The target was a YdhG-like domain-containing protein from Flavobacteriia.

Target sequence: MSTPIFPPNRPFTKKRCFEWRAFIRTQCPNAEEVISYGMPAFKETKVLVYYEAFKNHVGFYPTAAPIVRFEEELKASGLTFSKGAVQLPLTGVWPEALLIQMIAYRQEVAGVKVLRS

Starting binder sequence: MSELERLIDRANGLLALVEKAMDAMLDDPEVSEEDKETARRYKRIMDEIIRDYESAEPPPGDEEILEFISMGQAAIERYVREIAENDEEQRRRQ

All structures and binding effects described here were predicted by computation, not measured in a laboratory.

## Mutant 1

We began with I45M/I49G/E63D. Both isoleucines, on the binder's second helix, lay against target Y37, while E63 grazed target V109. The mutant was predicted to bind far more weakly than its parent, the starting design. It docked differently, with none of the new residues in steady contact, perhaps because Y37 had lost its hydrophobic support.

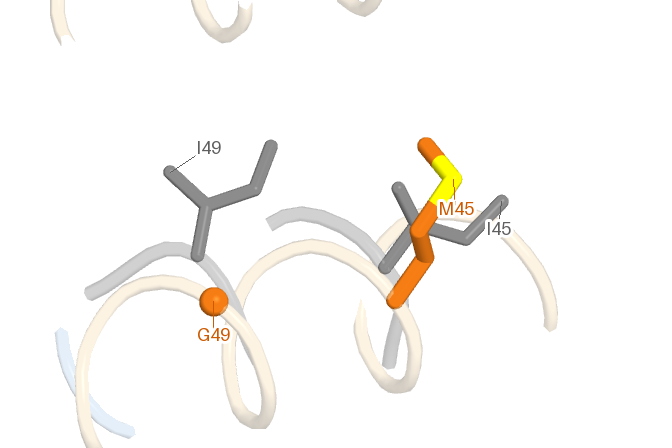
I45M/I49G with the parent overlaid on the new pose and no target residue in range; close-ups show old side chains gray, new ones orange and target residues blue. Only one of the repeated predictions is pictured each time, with dashes for its possible hydrogen bonds; only those that persist from model to model count as bonds in the text.

## Mutant 2

E64Q/R78F changed the third helix. E64 paired with target K46, while R78 bridged to target E52, hydrogen-bonded to the Y37 backbone and touched M39, F54 and Y61. The modelled interaction got much weaker, and no reliable placement emerged. Neutral replacements could form neither salt bridge, a likely cause.

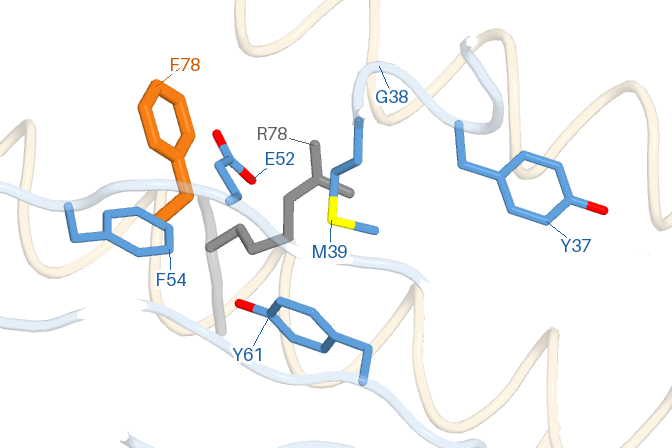
R78F overlaid on the parent's pose near target Y37, E52 and F54.

## Mutant 3

In D52W/R81H, the binder's D52 had hydrogen-bonded to target Y37, and R81 had rested against target F54 and H57. This pair was expected to reduce affinity sharply. Its position was uncertain; a bulky tryptophan may have suited the polar contact poorly.

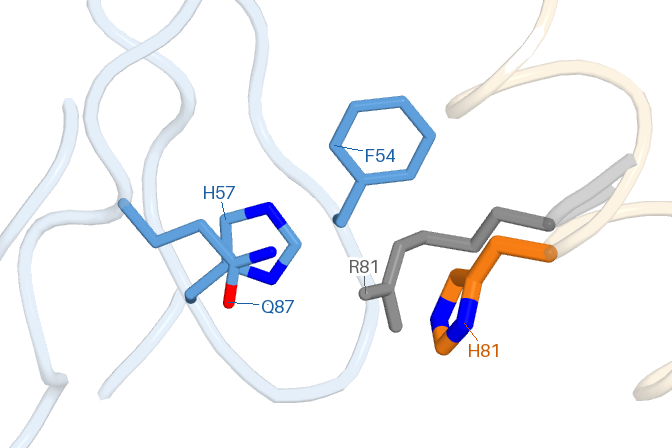
R81H overlaid on the parent's pose beside target F54, H57 and Q87.

## Mutant 4

S70L/Q73H/R81T replaced a serine against target A64, a glutamine brushing target K83, and the arginine beside target F54 and H57. It was superior by the score and became the parent. L70 reached target A64 and K83, T81 kept F54, and H73 made no lasting contact. Salt bridges to target K46 and R106 disappeared, so the contacts did not readily explain the gain.

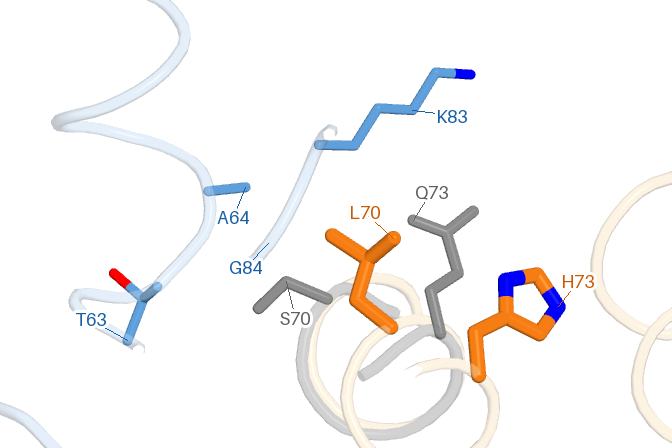
S70L/Q73H with target T63, A64, K83 and G84.

## Mutant 5

Next came D27A/E82R. D27, on the first helix, had no stable target contact, whereas E82 sat near the like-charged target E52. The mutant was predicted to bind more tightly, and both substitutions were kept. A27 remained uninvolved, but R82 bridged to target E52, hydrogen-bonded to the A53 backbone and lay against F54. Turning repulsion into attraction probably helped.

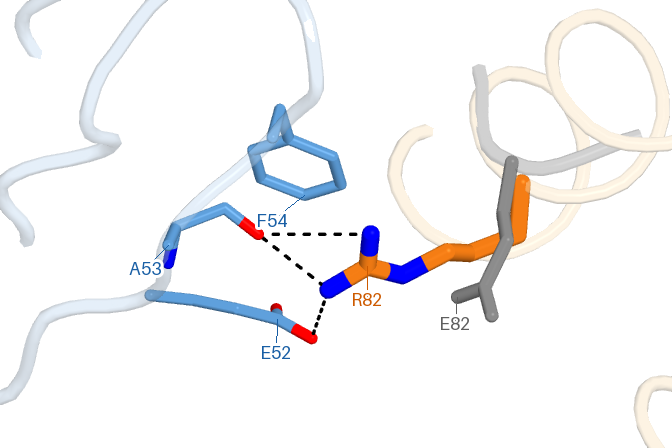
E82R with target E52, A53 and F54.

## Mutant 6

I49L/E85R altered the isoleucine against target Y37 and a glutamate that touched target F54 and hydrogen-bonded to the K55 backbone. The modelled interaction got weaker. The binder docked differently, with neither new residue engaged. Arginine may have been unwelcome beside the positive target K55.

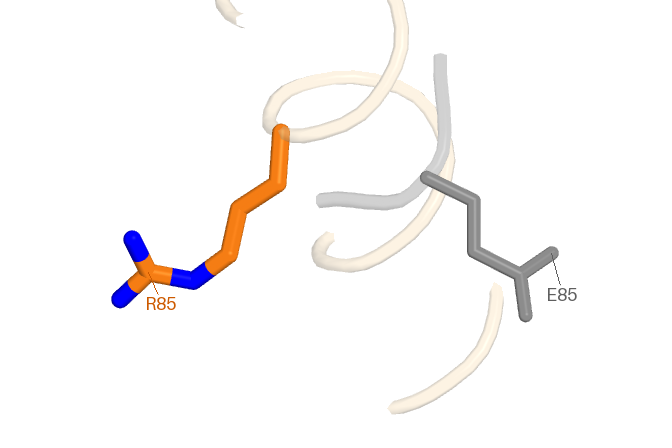
E85R with the parent overlaid on the new pose and no target residue in range.

## Mutant 7

Before M71H/E89A, M71 nestled against target Y37 and Y50, and E89 paired with target R10. The mutant was far inferior by the score and could not be placed with confidence. Polar histidine plausibly fitted between the tyrosines less well than flexible methionine, though alanine also removed a charge.

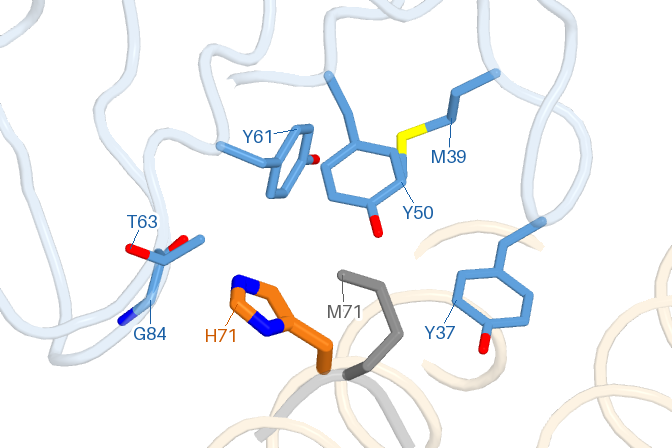
M71H overlaid on the parent's pose near target Y37, Y50 and Y61.

## Mutant 8

I45S/R78W changed the isoleucine touching target Y37 and G38, and the arginine bridging to target E52. Predicted binding was much weaker, with no dependable pose. Serine offered little hydrophobic surface, and tryptophan lacked arginine's charge; either could have mattered.

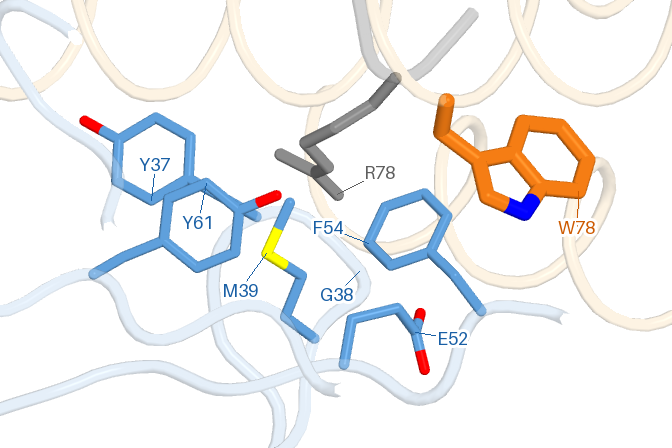
R78W with target Y37, M39, E52, F54 and Y61.

## Mutant 9

E48D/I49A/E85D shortened two side chains lying against target Y37 and one against target F54 and K55. This was expected to reduce affinity greatly. The binder adopted another pose, where none of them held a contact, perhaps for lack of reach.

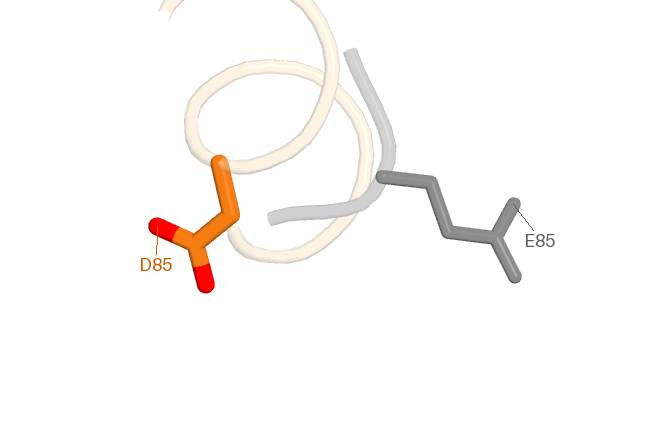
E85D with the parent overlaid on the new pose and no target residue in range.

## Mutant 10

In I49L/E67F, I49 had touched target Y37, and E67 had lain along target T63 and A64, hydrogen-bonding to the latter's backbone. The modelled interaction weakened markedly. The pose changed and both new residues lost contact. Phenylalanine's inability to make that hydrogen bond may have contributed.

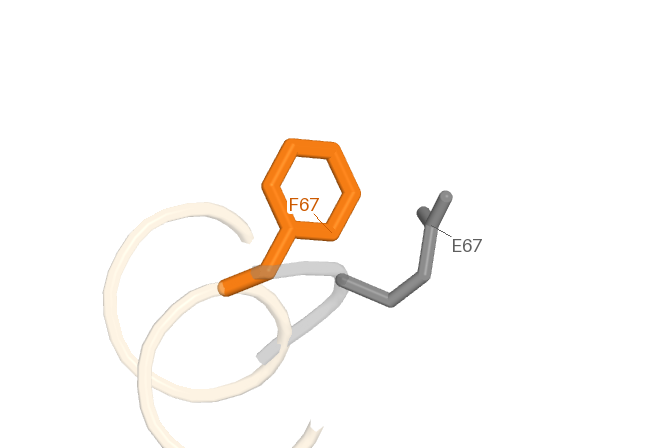
E67F with the parent overlaid on the new pose and no target residue in range.

## Mutant 11

L70S/T81I replaced the leucine against target K83 and the threonine against target F54. It was expected to enhance affinity and became the parent. S70 fitted against target T63 and A64, hydrogen-bonding to the A64 backbone, while I81 covered F54 and H57. The binder's E67 left A64 and bridged to target K46 and R106, and E77 hydrogen-bonded to target S82. Restored polar contacts and better hydrophobic packing may both have helped.

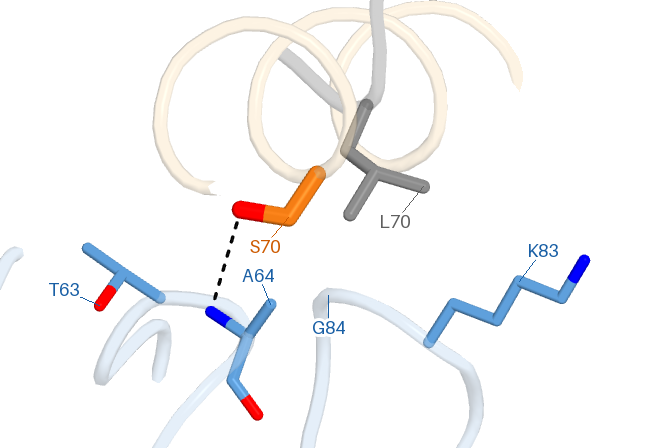
L70S with target T63, A64, K83 and G84.

## Mutant 12

E67K/R78E reversed two charges: E67 had paired with target K46 and R106, and R78 with target E52. The mutant was predicted to bind far more weakly. No trustworthy pose remained, presumably because both sites would now face like charges.

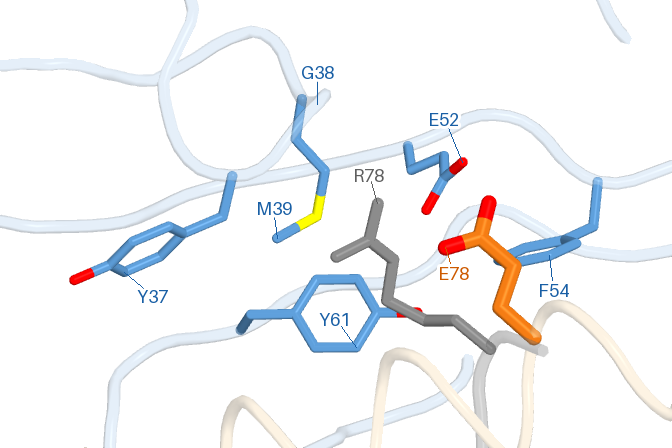
R78E overlaid on the parent's pose near target Y37, E52 and F54.

## Mutant 13

S70H/E89A removed the serine bonded to target A64 and a glutamate now paired with target K55. It proved much inferior by the score. H70 touched A64 without the hydrogen bond, A89 made no steady contact, and the binder shifted, separating its E67 from target K46. The lost polar links were a likely cause.

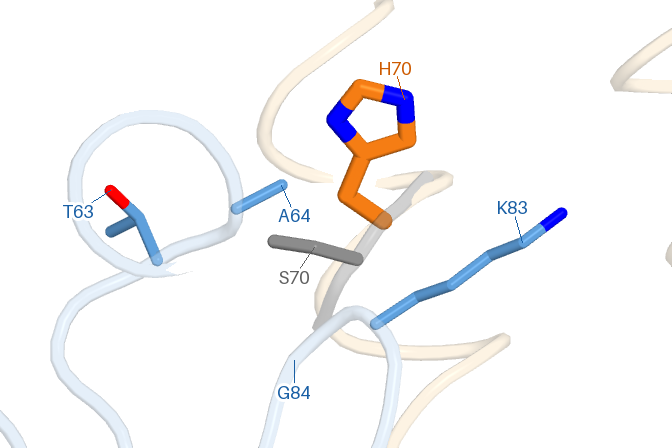
S70H with target T63, A64, K83 and G84.

## Mutant 14

I49A/E64D trimmed the residues meeting target Y37 and K46, respectively. Predicted binding was weaker. Both contacts survived, but the binder's E48 and D52 let go of Y37, suggesting that isoleucine had helped seat the second helix.

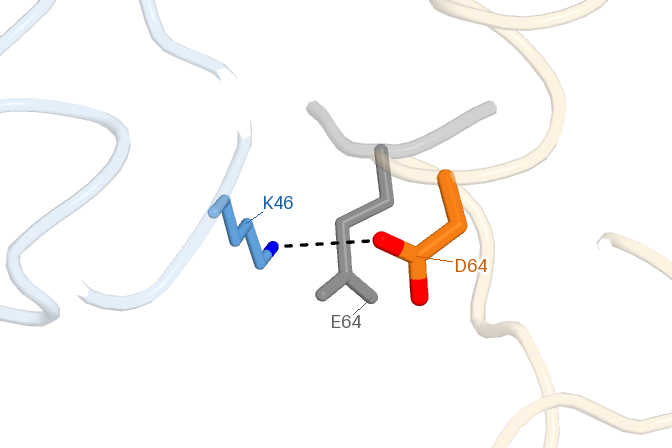
E64D with target K46.

## Mutant 15

With I49V/A74E, the original residues were the isoleucine on target Y37 and an alanine tucked against target Y61 and G84. The modelled interaction got far weaker, and the placement was unreliable. A charged, longer side chain probably did not fit the alanine's tight space.

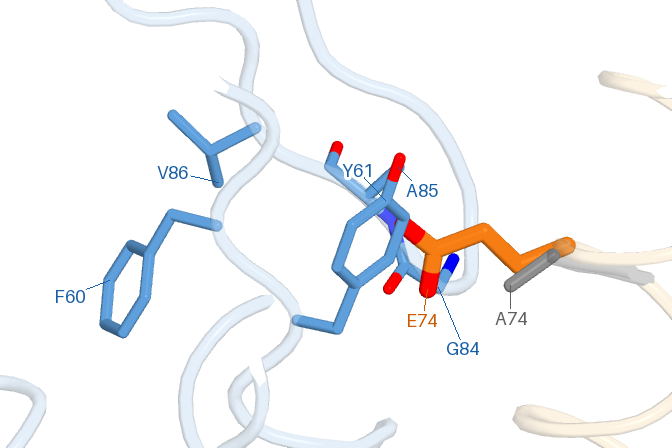
A74E overlaid on the parent's pose near target Y61, G84 and A85.

## Mutant 16

In E63P/E77D/E89M, E63 had skimmed target A65 and V109, E77 had hydrogen-bonded to target S82, and E89 had paired with target K55. The combination was expected to reduce affinity severely. The binder docked differently, with none of these positions engaged. Proline may have disturbed the helix, or the lost polar contacts may have sufficed.

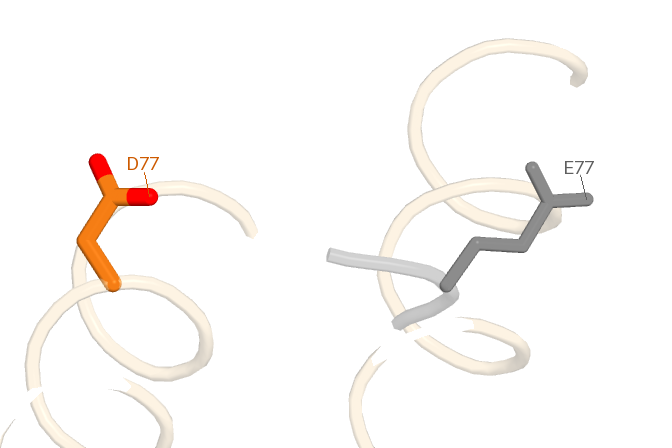
E77D with the parent overlaid on the new pose and no target residue in range.

## Mutant 17

H73N/R82E exchanged a histidine just reaching target K83 and the arginine bridging to target E52. It was inferior by the score. N73 made no stable contact, E82 again faced a like charge, and the binder's R41 lost its hydrogen bond to target G38. Together with mutant 5, this suggested a preference for positive charge at 82.

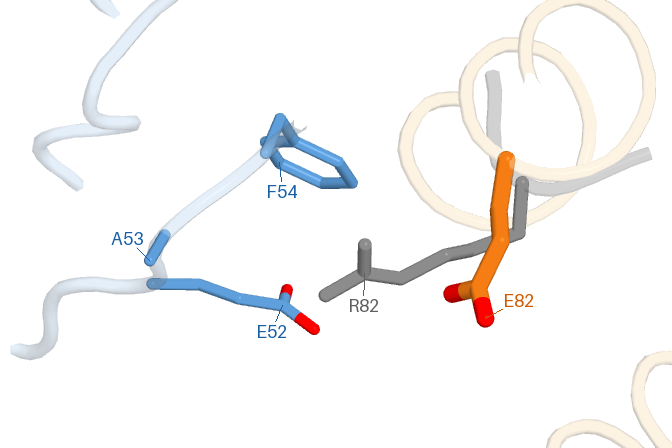
R82E with target E52, A53 and F54.

## Mutant 18

E48D/R78F changed the glutamate against target Y37 and the arginine linking target Y37 and E52. The mutant was predicted to bind much more weakly and had no credible pose. Every replacement of R78 had fared this way, implicating its charge and hydrogen bonding, although none was tested alone.

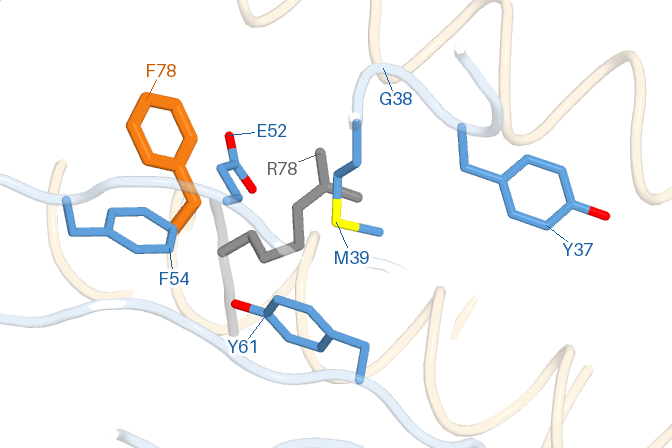
R78F overlaid on the parent's pose near target M39, E52 and Y61.

## Mutant 19

E63K/A74G replaced the glutamate at the edge of target A65 and V109, and the alanine against target Y61 and G84. The modelled interaction became far weaker, leaving the placement uncertain. Glycine removed a snug methyl group and may have loosened the helix, though lysine's part remained unresolved.

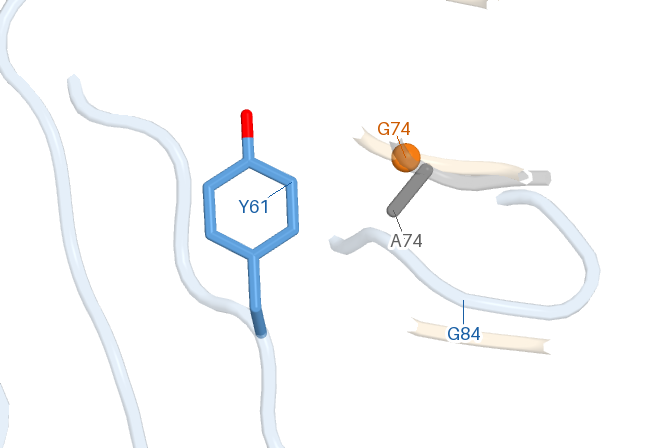
A74G overlaid on the parent's pose beside target Y61 and G84.

## What the predictions favored

Mutant 11 was the best overall, carrying D27A/Q73H/R81I/E82R relative to the start. It was far superior to the start by the score, with a confidently modelled interface.

Final binder sequence: MSELERLIDRANGLLALVEKAMDAMLADPEVSEEDKETARRYKRIMDEIIRDYESAEPPPGDEEILEFISMGHAAIERYVIRIAENDEEQRRRQ

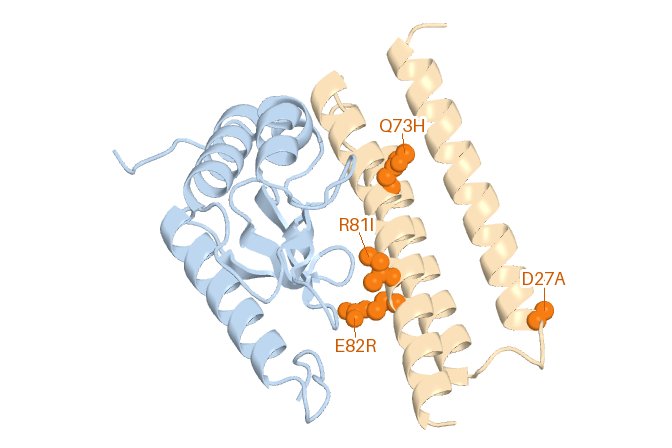
The final complex, with the target pale blue, the binder pale orange and side chains differing from the start as orange spheres.

Because substitutions always came in groups, individual preferences remained inferences. The predictions favored hydrophobic cover for target Y37 from the binder's I45, I49 and M71, supported by E48 and a hydrogen bond from D52. Along the third helix, they favored a small hydrogen-bonding serine at 70, alanine at 74 against target Y61, and hydrophobic isoleucine at 81 against target F54 and H57.

They also favored complementary charges: arginines at 78 and 82 facing target E52, glutamates at 64 and 67 near target K46 and R106, and glutamates at 85 and 89 near target K55, with E77 reaching target S82. The changes to avoid, on these predictions, were replacing R78 or I49, making A74 larger or smaller, shortening the interface glutamates, and placing like charges opposite each other.